# Design review: a minibinder for a Kaiserbacteria prolyl isomerase

Target, a peptidyl-prolyl cis-trans isomerase from Candidatus Kaiserbacteria (possibly a single domain): MATYERDALKAEGFHIRDVRYGKGKEAMSRSEVAMHYTLETISGTMIRDTRAAGDEPYAFTIGAGNTIPGMSIGMLGMREGGVRTLVIPPQYAYGDKVTTGIPKGEAMVFTVSLISVK

Starting binder, 64 residues: GKLLYLDIHIAQKDPKSLEKNVEALFKILRDDPKAQKALVKDPKKFLKKNKIDFPGLESAELED

Folding the sequences together gives this model.
């Protein structure tokens, strides 16, 4: 959400904010997870919304290196049905490359709805 | 009940040591509101008591 410390989003920090606690299985290191997410800039511009786009849930294995580190680390401790907002600075992604409509050097803001944990 | 937004701010550079630290932290916080409140009240004391070496943990807050 646009209200979580926008000024702090320019810090070198990583934020993990639980929005809603899930009731299902907990995501741990090496869990296979699937989720829908939105991606926003720190100014609140919507870049991607997988659910609205009708995409298949986004899936990866925590700690396997098949997604950006901030997303993988940010899943730890979520439960199925939970919603979590992650502020991922470039150092927990793939540097400051501009590949997603995010201004260079800015954090990415993901809001994740965790669908399944295996 | 009410939504408690645990907001954790981390200033650690190395993603791999961060993963271990975050995993250890959430193992203690699982479904335990007392642990969450203890962390927020005094993060350094919480980390020491639970023997978690997490120097990059800057703050934790519970929001309503």
């Amino acid at each position: 959400m646009a209200t979580y410390e926008r000024d702090a989003l320019k810090a070198e920090g990583f934020h993990i904010r639980d929005v809603r606690y899930g009731k299902g299985k907990e995501a741990m290191s090496r869990s296979e997870v699937a989720m829908h997410y939105t991606l926003e800039t720190i100014s609140g511009t919507m870049i991607r919304d997988t659910r609205a786009a009708g995409d298949e849930p986004y899936a990866f294995t925590i700690g396997a290196g098949n997604t950006i580190p901030g997303m993988s680390i940010g899943m730890l401790g979520m439960r199925e049905g939970g919603v979590r907002t992650l502020v991922i600075p470039p150092q927990y992604a793939y540097g400051d490359k501009v590949t997603t409509g995010i201004p260079k050097g800015e954090a990415m803001v993901f809001t994740v709805s965790l669908i399944s944990v295996k | 009940g009410k939504l408690l937004y645990l907001d954790i701010h981390i200033a650690q550079k190395d993603p791999k040591s961060l993963e271990k630290n975050v995993e250890a932290l959430f193992k203690i916080l699982r479904d335990d509101p007392k642990a969450q409140k203890a962390l927020v009240k005094d993060p350094k004391k919480f980390l020491k008591k639970n023997k978690i070496d997490f120097p990059g943990l800057e703050s934790a807050e519970l929001e309503d």

The target site includes a strand from F14 to R20, followed by Y21 in a loop. Nearby, P69, I73, L76, G77 and Y92 form a largely nonpolar surface, with polar groups supplied by E26, S29 and R84. The starting binder pairs its first strand with the target strand and lays its first helix across that surface.

All structures and outcomes here are model predictions, so experiments might show different effects on binding. Each round modifies the reference, meaning the best design so far.

## 1. E19->K/F26->L

Changing E19->K/F26->L in the binder's first helix is predicted to be severely damaging. In the reference, E19 rests against target I73 and F26 against target G77. The variant cannot be placed on the target with confidence, so there are no new contacts to interpret, and neither change can be blamed alone. The starting design remains the reference.

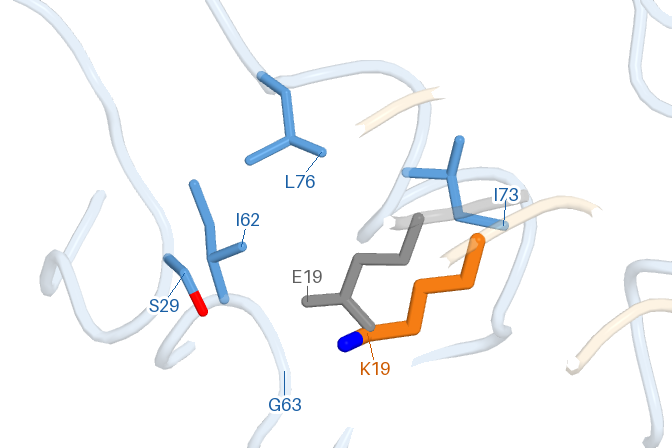
E19->K near target S29, I73 and L76, with the old side chain gray, the new one orange and target residues blue. These views use one predicted model apiece and draw its polar contacts as dashes; only those that persist from model to model count as bonds in the text.

## 2. F26->Y

With F26->Y, predicted affinity rises. Where the binder's phenylalanine contacts target G77, tyrosine reaches L76, G77 and R84 and hydrogen-bonds to R84. The added hydroxyl probably suits this border between nonpolar and charged surface, providing a polar partner while preserving the ring. This design becomes the reference.

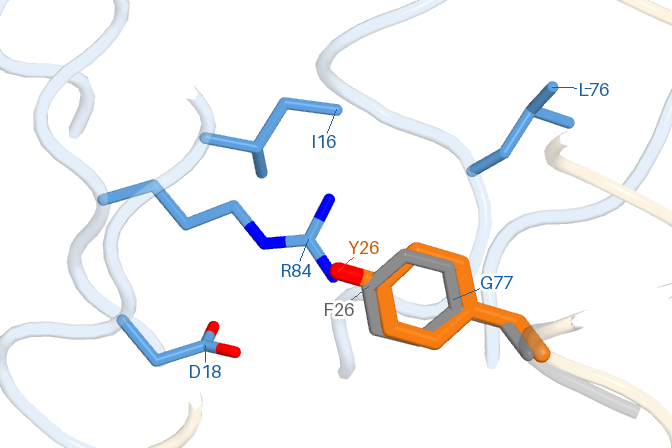
F26->Y with target L76, G77 and R84.

## 3. L4->P

L4->P, in the binder's first strand, is predicted to be damaging. In the current reference, the L4 backbone hydrogen-bonds to target D18 and Y21. Proline retains only the Y21 bond, the pose shifts, and binder Y5 replaces L3 against target D18 and V19. Proline has no backbone NH to donate, which plausibly disrupts strand pairing. Leucine stays.

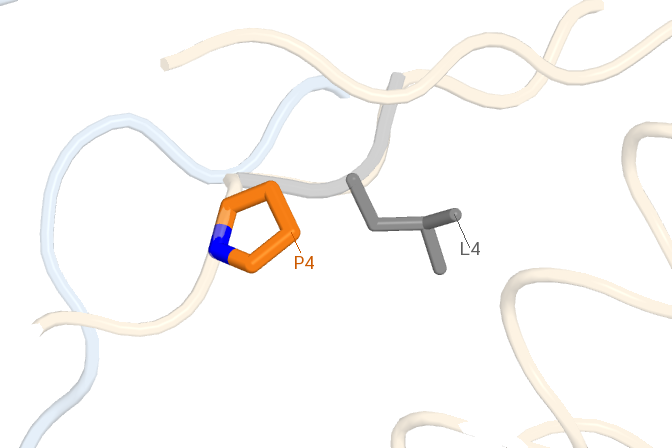
L4->P, with the old binder superimposed on the new pose.

## 4. Y5->D

Predicted affinity falls steeply with Y5->D. This first-strand tyrosine lies against target R6, H15 and R17 and hydrogen-bonds to H15, whereas aspartate keeps only the R17 contact. A negative charge near arginines apparently cannot replace the reach and broad face of the ring. The change is dropped.

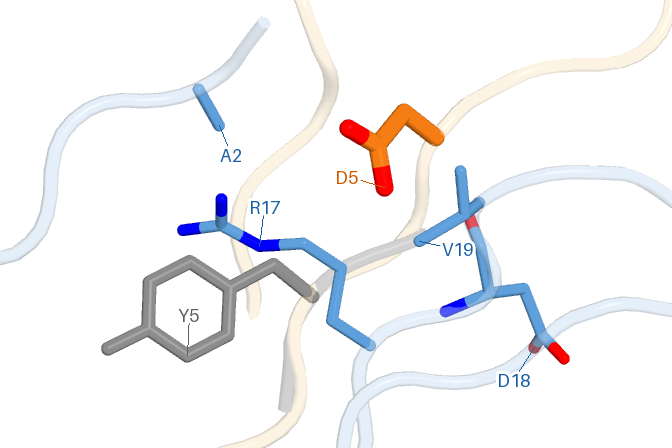
Y5->D near target R17, D18 and V19, with the old binder overlaid on the new pose.

## 5. Y26->S

Y26->S is predicted to be strongly damaging. Serine only grazes target L76 and G77 and loses the hydrogen bond to target R84. Backbone bonds from binder K2 and L4 to target Y21 and D18, respectively, also disappear. Together with round 2, this suggests that the hydroxyl helps when a large ring fills the space and carries it to its partner. Y26 is retained.

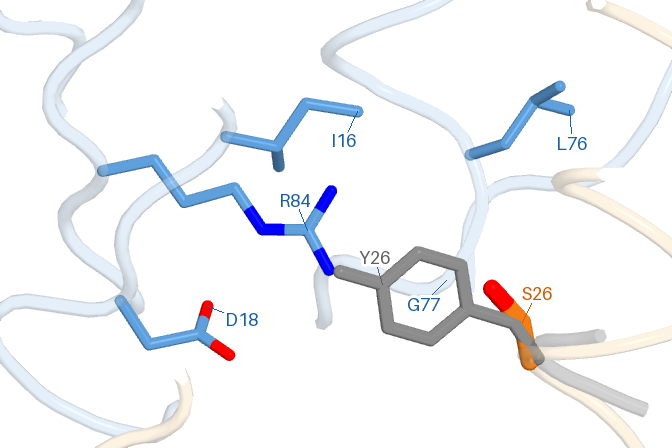
Y26->S beside target L76, G77 and R84.

## 6. S59->F

With S59->F in the binder's second strand, predicted affinity falls. Neither residue makes lasting contact with the target. Elsewhere, binder E23 loses its hydrogen bond to the target S29 backbone, while other contacts appear, including binder L62 with target R17. The effect may be indirect, and the contacts do not clearly explain it. The reference stands.

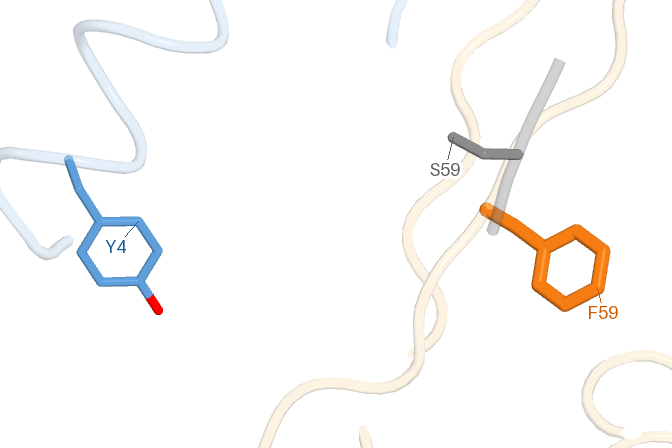
S59->F with target Y4.

## 7. K2->Y

K2->Y, near the binder's N-terminus, brings a large fall in predicted affinity. The K2 backbone hydrogen-bonds to target Y21, but tyrosine finds no stable partner, and binder L4 loses its pairing with target D18. The end of the strand seems to loosen, although it is unclear why this side chain should disturb backbone bonds. Lysine stays.

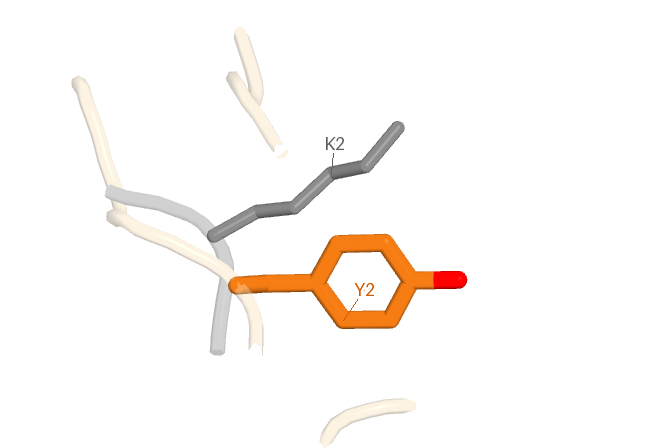
K2->Y, with the old binder placed on the new pose.

## 8. D7->S

D7->S in the binder's first strand is predicted to be advantageous. Aspartate simply rests against target H15, while serine hydrogen-bonds to it. The small hydroxyl may fit the histidine better, and removing a negative charge may also help. The new reference carries S7 and Y26.

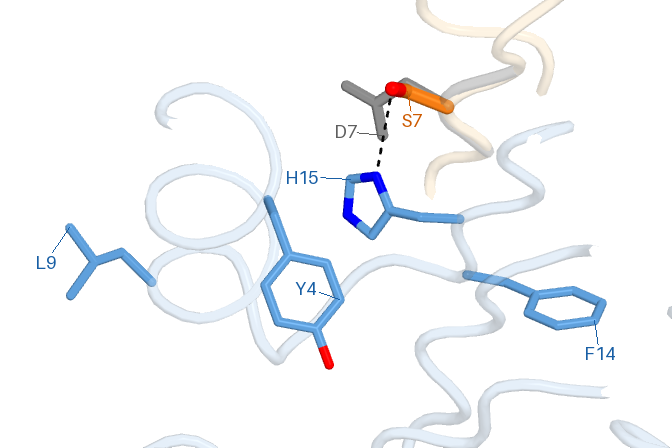
D7->S near target F14 and H15.

## 9. L4->M

L4->M is predicted to be tolerated, with affinity about level. Methionine preserves the backbone hydrogen bonds to target D18 and Y21, although binder Y26 loses contact with target L76. The contrast with proline suggests that position 4 contributes mainly through its backbone. With no clear gain, the change is not adopted.

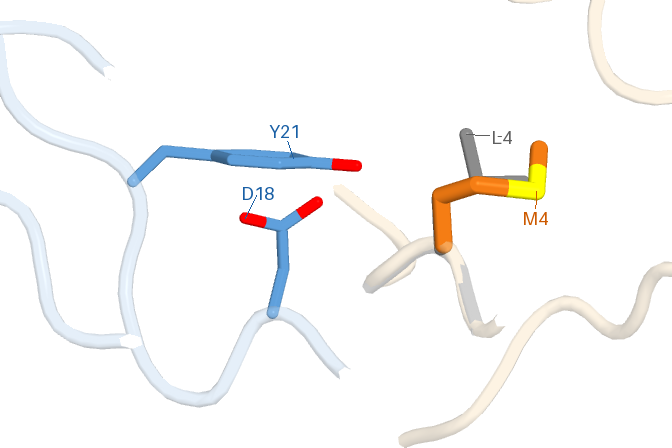
L4->M alongside target D18 and Y21.

## 10. R30->F

Predicted affinity falls with R30->F in the binder's first helix. Arginine forms a salt bridge with target E26, whereas phenylalanine leans on target R79. Binder Y26 also loses its contact with target L76 and its hydrogen bond to R84. The new packing probably fails to repay these losses, and R30 is kept.

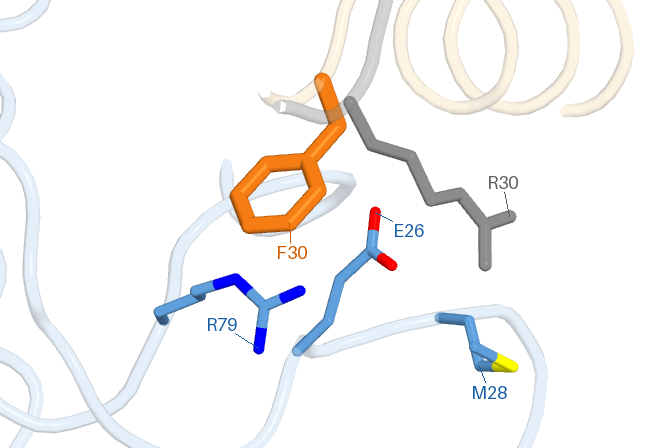
R30->F among target E26, M28 and R79.

## 11. L3->M/E23->V

The pair L3->M/E23->V is predicted to be highly damaging. On the binder strand, methionine covers the same target stretch as leucine, D18 through Y21. On the helix, valine still touches target L76 but cannot reproduce glutamate's hydrogen bond to the target S29 backbone. Binder K2 and Y26 also lose contacts. The missing S29 bond is one possible cause, but neither change is tested alone. Both are discarded.

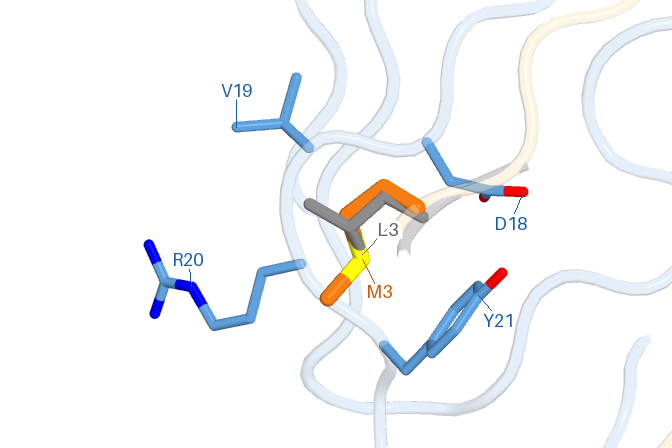
L3->M against target D18, V19, R20 and Y21.

## 12. E63->Y

E63->Y, in the binder's second strand, leaves predicted affinity essentially unchanged. Glutamate's salt bridge with target R17 gives way to packing and a hydrogen bond with the same arginine, plus a bond to the target D18 backbone. The two arrangements appear to be of similar value, so the reference keeps E63.

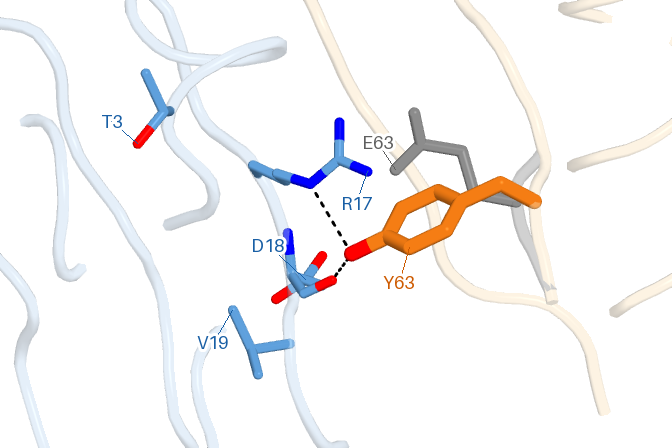
E63->Y near target R17, D18 and V19.

## 13. L3->H/P15->F

Combining L3->H/P15->F lowers predicted affinity. Histidine touches only target Y21, giving up leucine's contacts with target D18, V19 and R20. In the first helix, phenylalanine keeps proline's contact with target P69 and adds Q91 and Y92. Binder K2 and Y5 lose hydrogen bonds. A weakened strand may outweigh the extra helix packing, but the two effects cannot be separated. Neither change is kept.

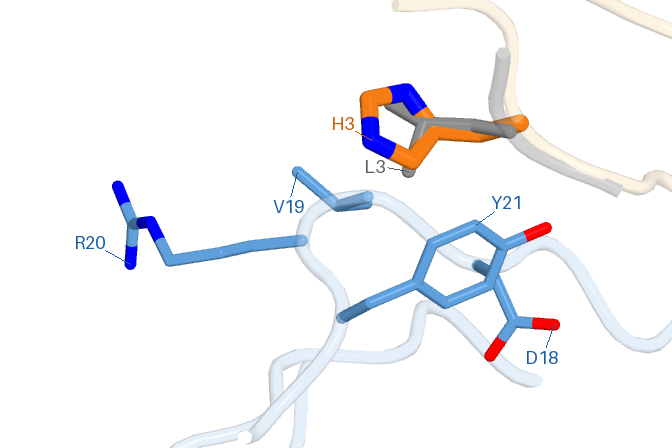
L3->H with target D18 through Y21.

## 14. D14->N

D14->N is predicted to be tolerated, with no clear gain or loss. This binder loop aspartate only brushes target Y92, and asparagine has no consistent contact. Binder R30 loses some packing against target E26, apparently at little cost. The charge at position 14 seems unimportant, and the reference is unchanged.

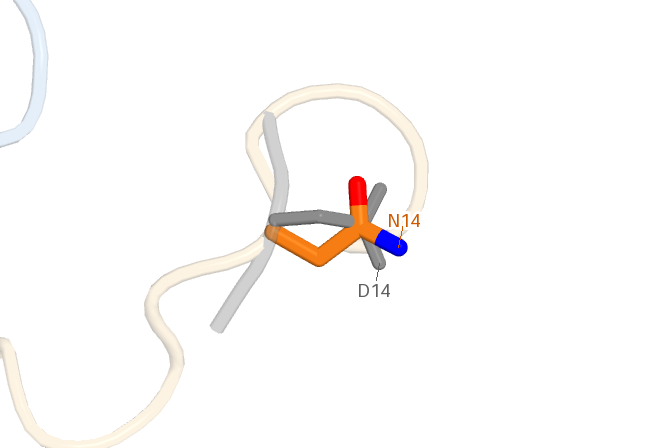
A close view of D14->N in the binder.

## 15. L4->K/S7->D

Predicted affinity falls with L4->K/S7->D, both in the binder's first strand. Lysine keeps the backbone bond to target Y21 but loses the one to D18. Aspartate gives up serine's hydrogen bond to target H15 and lies against R17 instead. Binder Y5 takes over contacts from L3, as in round 3, suggesting that the strand slides. Round 8 already favors serine over aspartate, so lysine's share is uncertain. The pair is set aside.

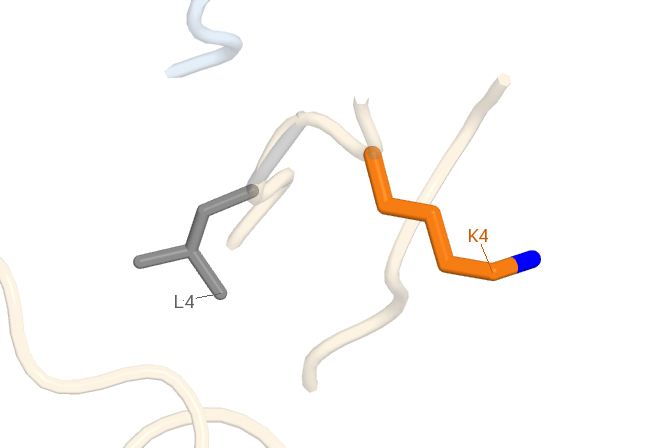
L4->K, with the old binder aligned to the new pose.

## 16. S7->K/Q36->Y

With S7->K/Q36->Y, predicted affinity rises. Lysine exchanges serine's hydrogen bond to target H15 for packing against it, and forms a salt bridge with target D7. Position 36, in the binder's second helix, only skims target Y21 with either residue. Binder R30 gains contact with target M28, while binder E23 leaves target S29 and L76. The salt bridge is the likeliest source of the gain, though no variant isolates it. Both changes enter the reference.

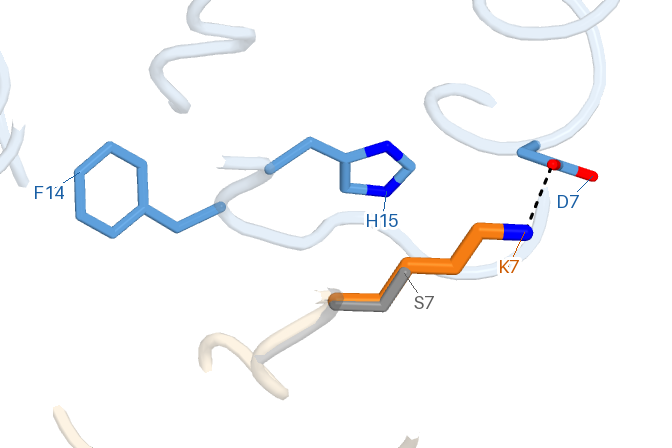
S7->K with target D7, F14 and H15.

## 17. Y5->R/Y36->P

Y5->R/Y36->P is predicted to be severely damaging. Arginine loses tyrosine's hydrogen bond to target H15, sits close to the like-charged target R17, and engages target D18 and V19. The pose shifts, with binder L6 now pairing with target D18. Proline at position 36 loses the faint contact with target Y21 and may distort its own helix. Either change could contribute, and neither is carried forward.

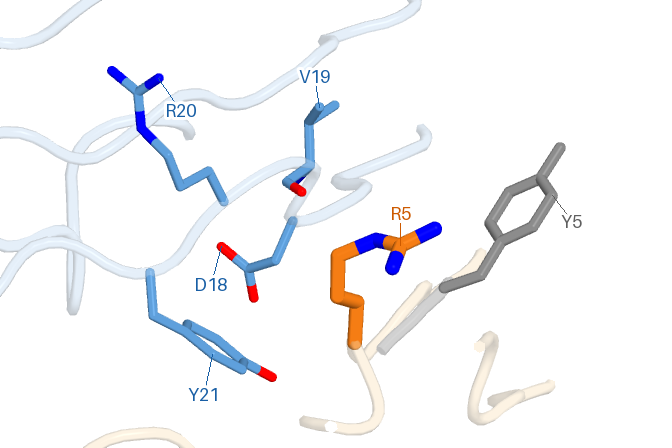
Y5->R near target D18 through Y21, with the old binder superimposed on the new pose.

## The resulting design

The best design comes from round 16. It carries D7->K/F26->Y/Q36->Y relative to the start, with much higher predicted affinity and a confidently modelled interface.

Final binder: GKLLYLKIHIAQKDPKSLEKNVEALYKILRDDPKAYKALVKDPKKFLKKNKIDFPGLESAELED

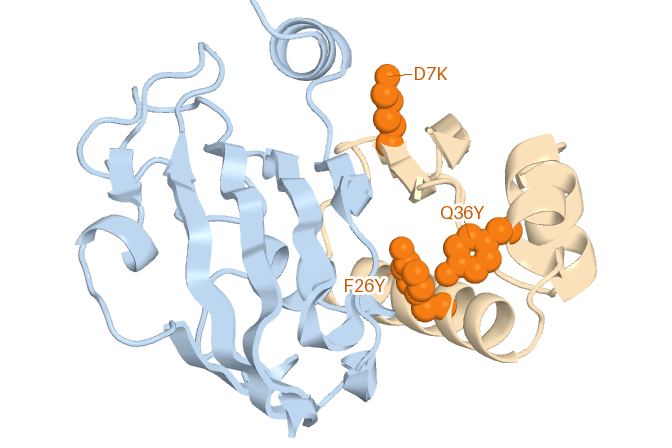
The final complex, with the target pale blue, the binder pale orange and side chains that differ from the start as orange spheres.

## What this target wants from a binder

The predictions favor a strand whose backbone pairs binder L4, L6 and I8 with target D18, I16 and F14. Along it, they favor leucine at position 3 to cover target D18 through Y21, and tyrosine at 5 against target H15 and R17. Position 7 does better with serine than aspartate, and the best design has a lysine there that reaches target D7.

On the helix, the models favor tyrosine at 26 to bond with target R84 and arginine at 30 to pair with target E26. Nonpolar binder residues P15, L18 and V22 cover the surface around target P69, I73, L76 and Y92, though none is tested alone. Methionine at 4, asparagine at 14 and tyrosine at 63 are predicted to be tolerated.

The predictions argue against proline in the paired strand, charged replacements for binder Y5, a small residue at 26, and aromatic replacements at 2, 30 or 59. Changes that slide the strand along the target or loosen its end near target Y21 repeatedly accompany lower predicted affinity.